# Side-chain changes in a nanobody directed at glutathione S-transferase alpha-1

The target was the C-terminal domain of rat glutathione S-transferase alpha-1.

Target sequence: DMKERALIDMYTEGILDLTEMIMQLVICPPDQKEAKTALAKDRTKNRYLPAFEKVLKSHGQDYLVGNRLTRVDIHLLELLLYVEEFDASLLTSFPLLKAFKSRISSLPNVKKFLQPGSQRKLPV

Starting nanobody, numbered sequentially: EVQLVESGGGLVQPGRSLTLSCAASGFTSDYYVAGWYRQAPGKQRELVAAISRETTTYADSVKGRFTISRDNAKNSIYLQMNSLRPEDTALYYCAAYSRLRRQLYWGQGTQVTVSS

Modelled complex:
């Protein structure tokens, strides 16, 4: 439980780092946007997605930590939805993450969380 | 509902300072990207400063004079404007991008006029 909490925190920080890198492109000076976009794509493809793909591969389970739904799975789902909108081709090489995205988004309480107009309270 | 309400604009002499405030409400997360834009008469709206969780970004024309900050406890974004010049005269808008809503929101704007 203490180990699981530490993993959840660590993974959450990594997920939010990439999420922010992508989101800042919405509010970005035009002369910096091309360079920041290229950096975000590089970090998605070569650092963050490979790391999370490896986590899923290492235990073969449906969730990131503890073989159960936790808040970090919701954060990863949100990130993967942003990556898909940003550049869907970045997901091509990551079959476990693609399966994860589909699996988690199909859960009933997660589907309710994702609906337009939702208060976006975490279901876990 | 997400709302952004700016305040702190006004008429000031060149060289003086102003602080703009933007109260954000309706966000359910401490995590969003925000910024200040301005639009002078006859010109396009331009980004002045942006703030995210760990970084700030500034237009070259305001670097060293303006500082963006945020107070997550008050859910507010600030723009400290020092050494104001007549060319800083514009309608200043607060903008915020909600991660959870995946939408950019705008305030109504607050006028800053720098004149002798």
């Amino acid at each position: 439980d203490m180990k699981e909490r530490a993993l959840i925190d660590m993974y959450t920080e990594g997920i939010l780092d990439l999420t922010e890198m992508i989101m800042q492109l919405v509010i970005c000076p035009p002369d910096q946007k091309e360079a920041k976009t290229a950096l975000a794509k590089d970090r998605t493809k070569n650092r963050y997605l490979p790391a999370f793909e490896k986590v899923l591969k290492s235990h073969g389970q449906d969730y990131l930590v503890g073989n159960r739904l936790t808040r970090v799975d919701i954060h990863l789902l949100e990130l993967l939805l942003y990556v898909e909108e940003f550049d869907a081709s970045l997901l091509t090489s990551f079959p476990l993450l693609k399966a994860f995205k589909s699996r988690i988004s199909s859960l009933p309480n997660v589907k309710k969380f994702l609906q337009p107009g939702s208060q976006r309270k975490l279901p876990v | 509902e997400v709302q952004l309400v700016e305040s702190g604009g006004g008429l000031v002499q060149p060289g003086r300072s102003l602080t703009l405030s933007c109260a954000a409400s309706g966000f359910t997360s401490d995590y969003y990207v925000a910024g200040w834009y301005r639009q002078a008469p006859g010109k396009q709206r331009e980004l002045v400063a942006a703030i995210s969780r760990e970084t700030t970004t500034y237009a070259d024309s305001v670097k060293g004079r303006f500082t963006i900050s945020r107070d997550n406890a008050k859910n507010s974004i600030y723009l400290q404007m020092n050494s104001l010049r007549p060319e800083d005269t514009a309608l200043y808008y607060c903008a915020a991008y909600s991660r959870l809503r995946r939408q950019l929101y705008w305030g109504q704007g607050t006028q800053v006029t720098v004149s002798s």

All structures and binding effects were computed rather than measured, and may be mistaken.

## CDR3 and the surface around target Met23

The first mutant changed nanobody Ser52 to His in CDR2 and Arg99 to Trp in CDR3. Predicted binding was essentially unchanged, so the starting design remained the parent sequence. His52 lay against target Glu20 and Gln24 but lacked serine's hydrogen bond to Glu20. Trp99 still touched target Met23 and Tyr82 and added Thr19, while giving up a backbone hydrogen bond to Tyr82 and a salt bridge with Glu78. Nanobody Arg102 took over that bridge, and the gains and losses may have cancelled.

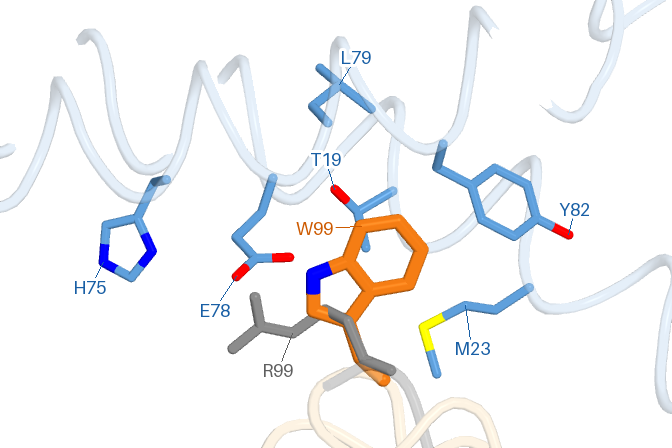
Arg99 to Trp, with the old side chain gray, the new one orange and target residues, including Thr19, Met23, Glu78 and Tyr82, blue. These views use one predicted model apiece and draw its polar contacts as dashes; the text counts only contacts that most of the models share.

Changing Ala34 to Phe in CDR1 and Tyr97 to Trp in CDR3 greatly reduced predicted binding. Ala34 had only grazed target Ile27, whereas Tyr97 had rested on target Met23 and Val26. The mutant could not be placed reliably, leaving crowding by either larger residue a conjecture.

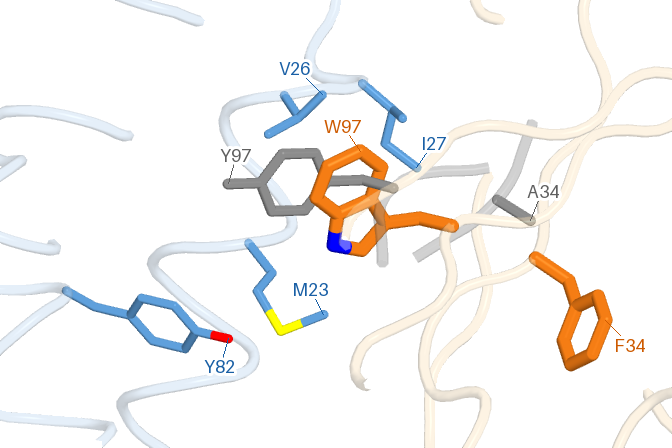
Tyr97 to Trp and Ala34 to Phe, with target Met23, Val26, Ile27 and Tyr82.

With Arg99 to Ser alone, predicted affinity rose, and this mutant became the parent sequence. Serine kept contact with target Met23 and Tyr82 without the bridge to Glu78, and nanobody Ser52 gained a hydrogen bond to target Gln24. Holding arginine's charge against this partly nonpolar surface may have cost more than its salt bridge returned.

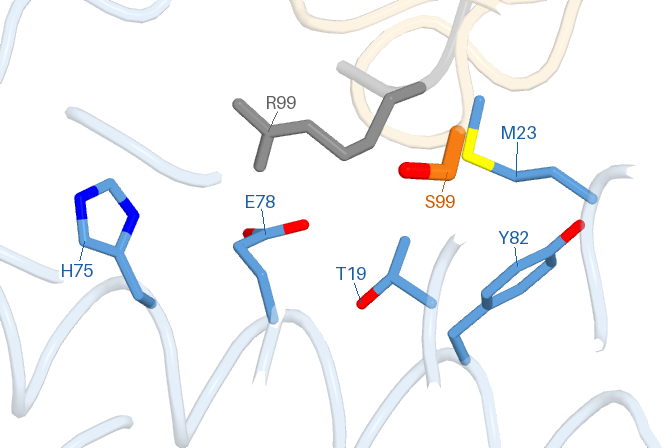
Arg99 to Ser, beside target Met23, Glu78 and Tyr82.

Changing Tyr97 to Phe left predicted binding about the same and was not adopted. The ring still covered target Met23, Val26 and Ile27, suggesting that the lost hydrogen bond from the hydroxyl to target Tyr82 contributed little.

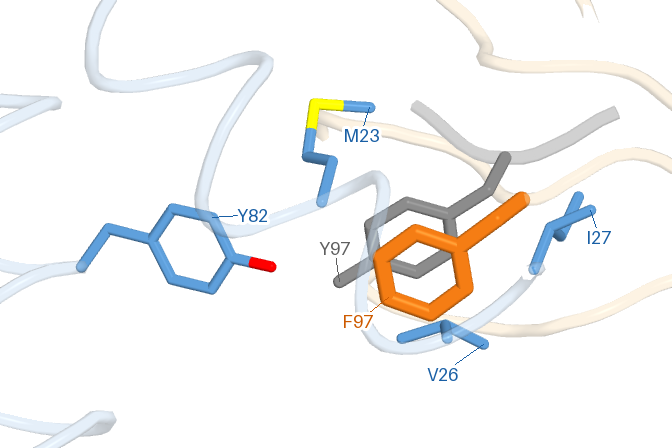
Tyr97 to Phe, with target Met23, Val26, Ile27 and Tyr82.

When Val33 to Asn in CDR1 was combined with Tyr97 to Glu, the modelled interface deteriorated severely. Both original residues had contacted target Met23 and Ile27, and no dependable bound arrangement emerged for their replacements. Polar groups probably suited this hydrophobic patch poorly, although the two effects could not be separated.

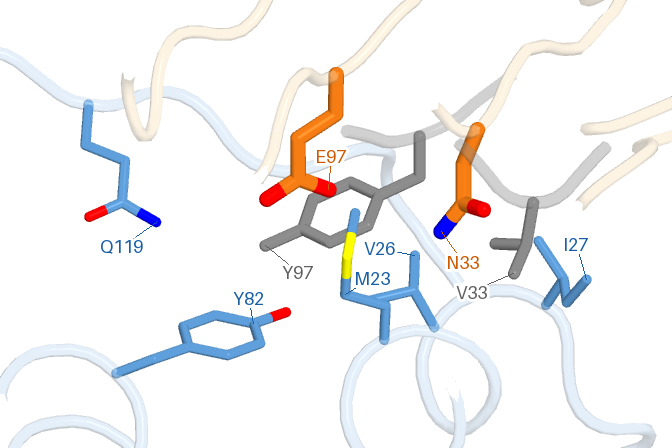
Tyr97 to Glu and Val33 to Asn, with target Met23, Val26, Ile27 and Tyr82.

The single change of Tyr97 to Lys lowered predicted affinity. Lysine reached target Met23, Val26 and Tyr82 but lost the Ile27 contact and the hydrogen bond to Tyr82. Nanobody Val33 also parted from target Ile27. A flexible, charged chain appeared to cover the patch less well than an aromatic ring.

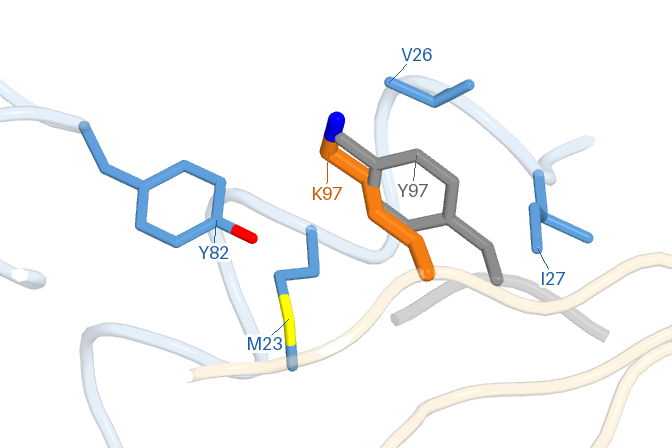
Tyr97 to Lys, beside target Met23, Val26, Ile27 and Tyr82.

## CDR2 and the region around target Ile27

A mutant carrying Ala50 to Met in CDR2 was far inferior by the score. Alanine had scarcely reached target Ile27, while methionine met Gln24, Ile27, Cys28 and Lys36. However, nanobody framework residues Tyr37 and Leu47 both lost their packing against target Ile27. The longer side chain seemed to make its contacts by disrupting an existing fit.

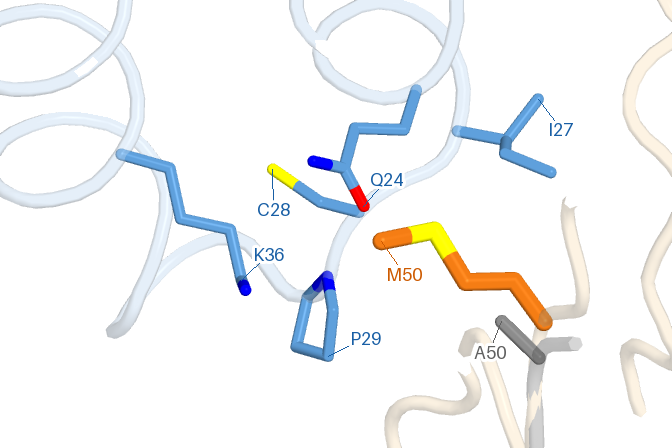
Ala50 to Met, among target Gln24, Ile27, Cys28 and Lys36.

Predicted binding was reduced when Tyr58 was changed to Glu in CDR2. Either residue made only marginal contact with target Gln32, so local contacts did not explain the result. Farther away, nanobody Ser52 lost its hydrogen bond to target Gln24.

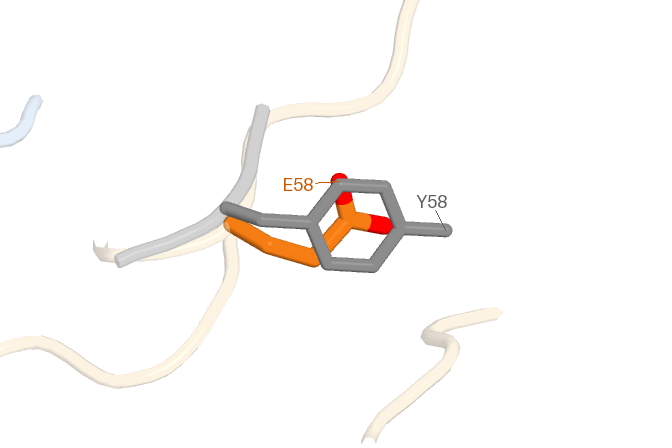
Tyr58 to Glu, with no target residue near enough to draw.

## The CDR loops near target Glu20, Glu78 and Tyr82

Changing Leu100 to Lys in CDR3 improved predicted binding, and Lys100 joined Ser99 in the parent sequence. Leucine had lain against target Glu78, whereas lysine formed a salt bridge with it and also touched target Leu114 and Pro116. Nanobody Arg101 gained contact with that proline too. Lysine plausibly suited the site by pairing its charge with the acid while offering its hydrocarbon stem for packing.

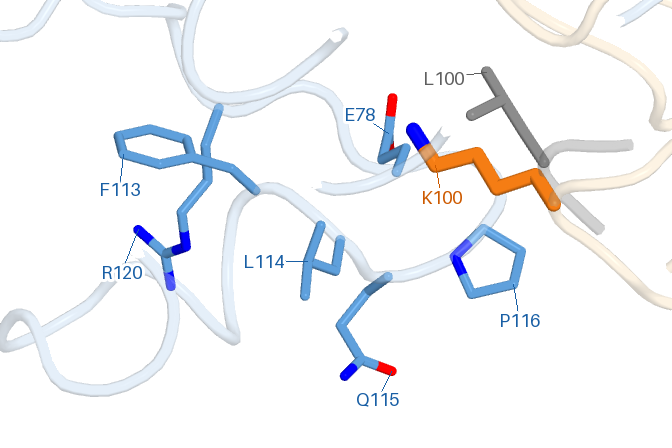
Leu100 to Lys, with target Glu78, Leu114 and Pro116.

Thr55 to Tyr in CDR2 was then paired with Tyr97 to Val, and predicted affinity fell steeply. Tyr55 turned a glancing contact with target Gln24 into packing and a hydrogen bond, while Val97 retained target Met23 and Val26 but lost the bond to Tyr82. The nanobody shifted, its Phe27 meeting target Lys121 and Leu122 as its Ser99 left target Met23 and its Arg53 lost a backbone hydrogen bond to target Glu20. The new contacts apparently failed to compensate, but neither change could be blamed alone.

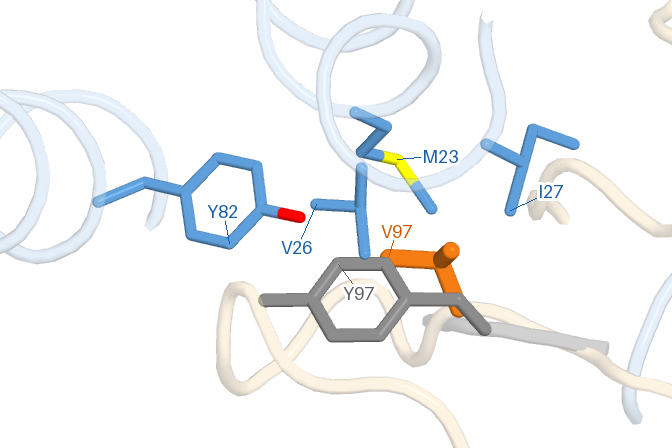
Tyr97 to Val, with target Met23, Val26, Ile27 and Tyr82.

With Asp30 to Ser in CDR1 and Ser99 to Phe, the modelled interface improved, and both changes entered the parent sequence. Asp30 had brushed target Pro116 and Gly117, and Ser30 had no consistent partner. Phe99 extended serine's contacts with target Met23 and Tyr82 to Thr19 and Glu78, and nanobody Tyr31 also settled against target Thr19. Filling this space with an uncharged ring was a plausible benefit, though its share was not isolated.

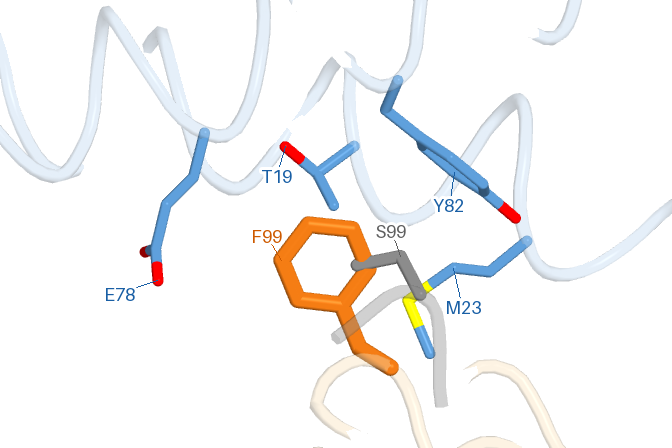
Ser99 to Phe, among target Thr19, Met23, Glu78 and Tyr82.

Changing Tyr32 to Phe in CDR1 and Phe99 to Arg sharply reduced predicted binding. Position 32 hardly touched target Met23 with either ring. Arg99 recovered its salt bridge with target Glu78 and backbone hydrogen bond to Tyr82 but lost Thr19, and nanobody Tyr31 no longer packed against target Leu16 or Thr19. This agreed with the earlier evidence against arginine here, although the change at position 32 may have contributed.

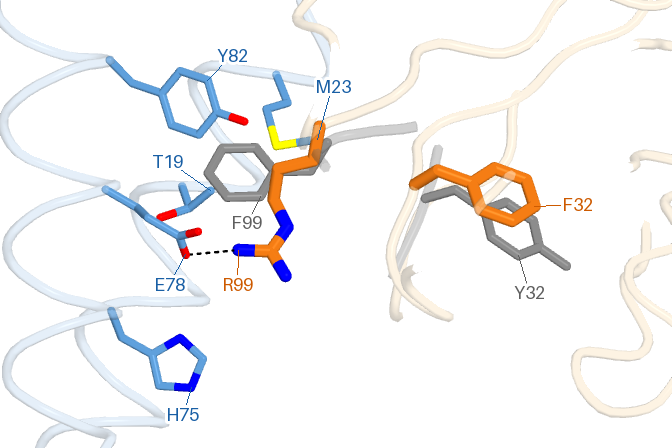
Phe99 to Arg and Tyr32 to Phe, with target Thr19, Met23, Glu78 and Tyr82.

The Phe99 to Trp mutant was inferior to the parent sequence by the score. Tryptophan kept target Thr19, Met23 and Tyr82 and exchanged Glu78 for Leu79. Despite new hydrogen bonds elsewhere, nanobody Tyr31 lost contact with target Thr19, and nanobody Arg53 lost its salt bridge with target Glu13. The larger ring may have unsettled the neighbouring loops.

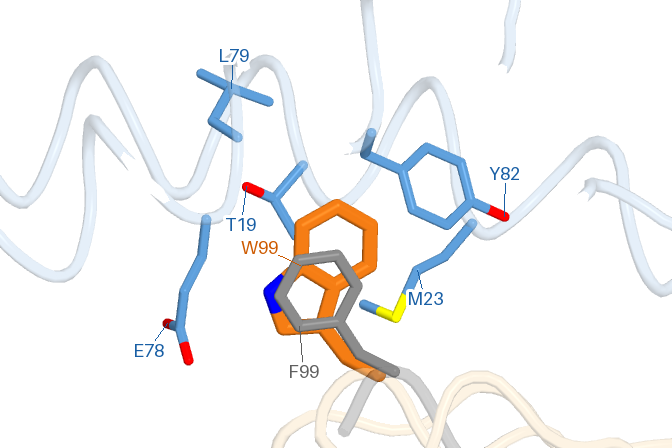
Phe99 to Trp, beside target Thr19, Met23, Leu79 and Tyr82.

Combining Gly35 to Trp in CDR1 with Arg53 to Asn in CDR2 caused a large fall in predicted affinity. Gly35 had been only just in contact with target Ile27, while Arg53 had formed salt bridges with target Glu13, Asp17 and Glu20. No trustworthy complex was obtained, so the cause could have been lost charge pairing, added bulk or both.

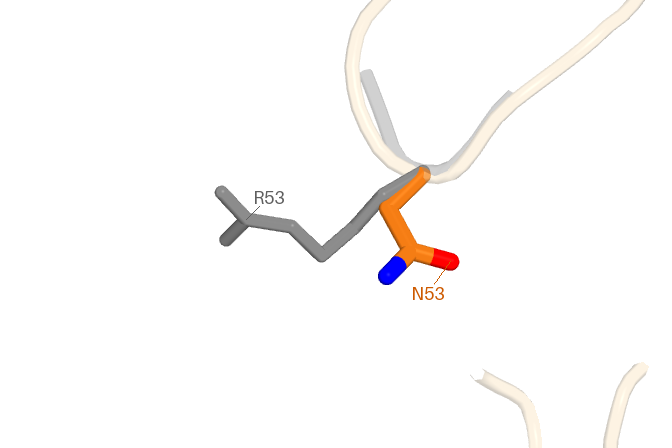
Arg53 to Asn, with the old binder laid onto the new pose and no target residue close enough to draw.

## What the predictions favored

The best design carried Asp30 to Ser, Arg99 to Phe and Leu100 to Lys. It was far superior to the start by the score, and its interface was modelled with confidence.

Final sequence: EVQLVESGGGLVQPGRSLTLSCAASGFTSSYYVAGWYRQAPGKQRELVAAISRETTTYADSVKGRFTISRDNAKNSIYLQMNSLRPEDTALYYCAAYSFKRRQLYWGQGTQVTVSS

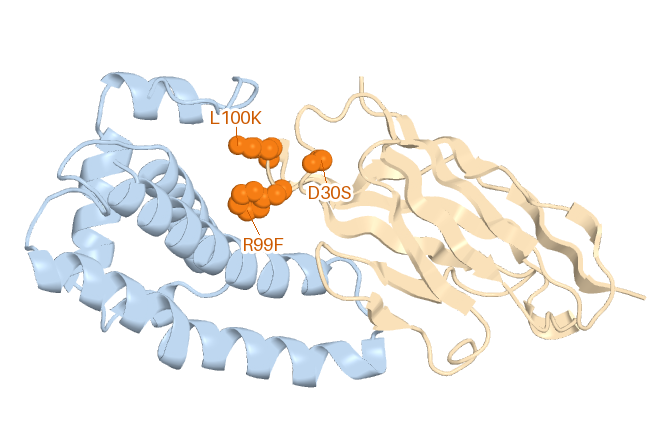
The final complex, with the target pale blue, the binder pale orange and side chains that differ from the start as orange spheres.

The predictions favored hydrophobic cover for target Met23, Val26 and Ile27, supplied by nanobody Tyr31, Val33, Tyr37, Leu47, Tyr97 and Leu104. Position 97 did about equally well with Tyr or Phe, and the best design placed Phe99 among target Thr19, Met23 and Tyr82.

Around this core, the favored designs met acids with positive charges: nanobody Arg53 faced target Glu13, Asp17 and Glu20, and nanobody Arg102 faced target Glu85. Lysine was preferred to leucine at position 100, although its bridge to target Glu78 was not among the final model's main contacts.

The predictions disfavored Lys97, Arg99, Met50, Glu58 and enlargement of Phe99 to Trp. Added bulk at positions 34 and 35 was suspect, but was tested only alongside other changes. Overall, they favored uncharged rings of moderate size at the centre, complementary charges around them and undisturbed framework packing against target Ile27.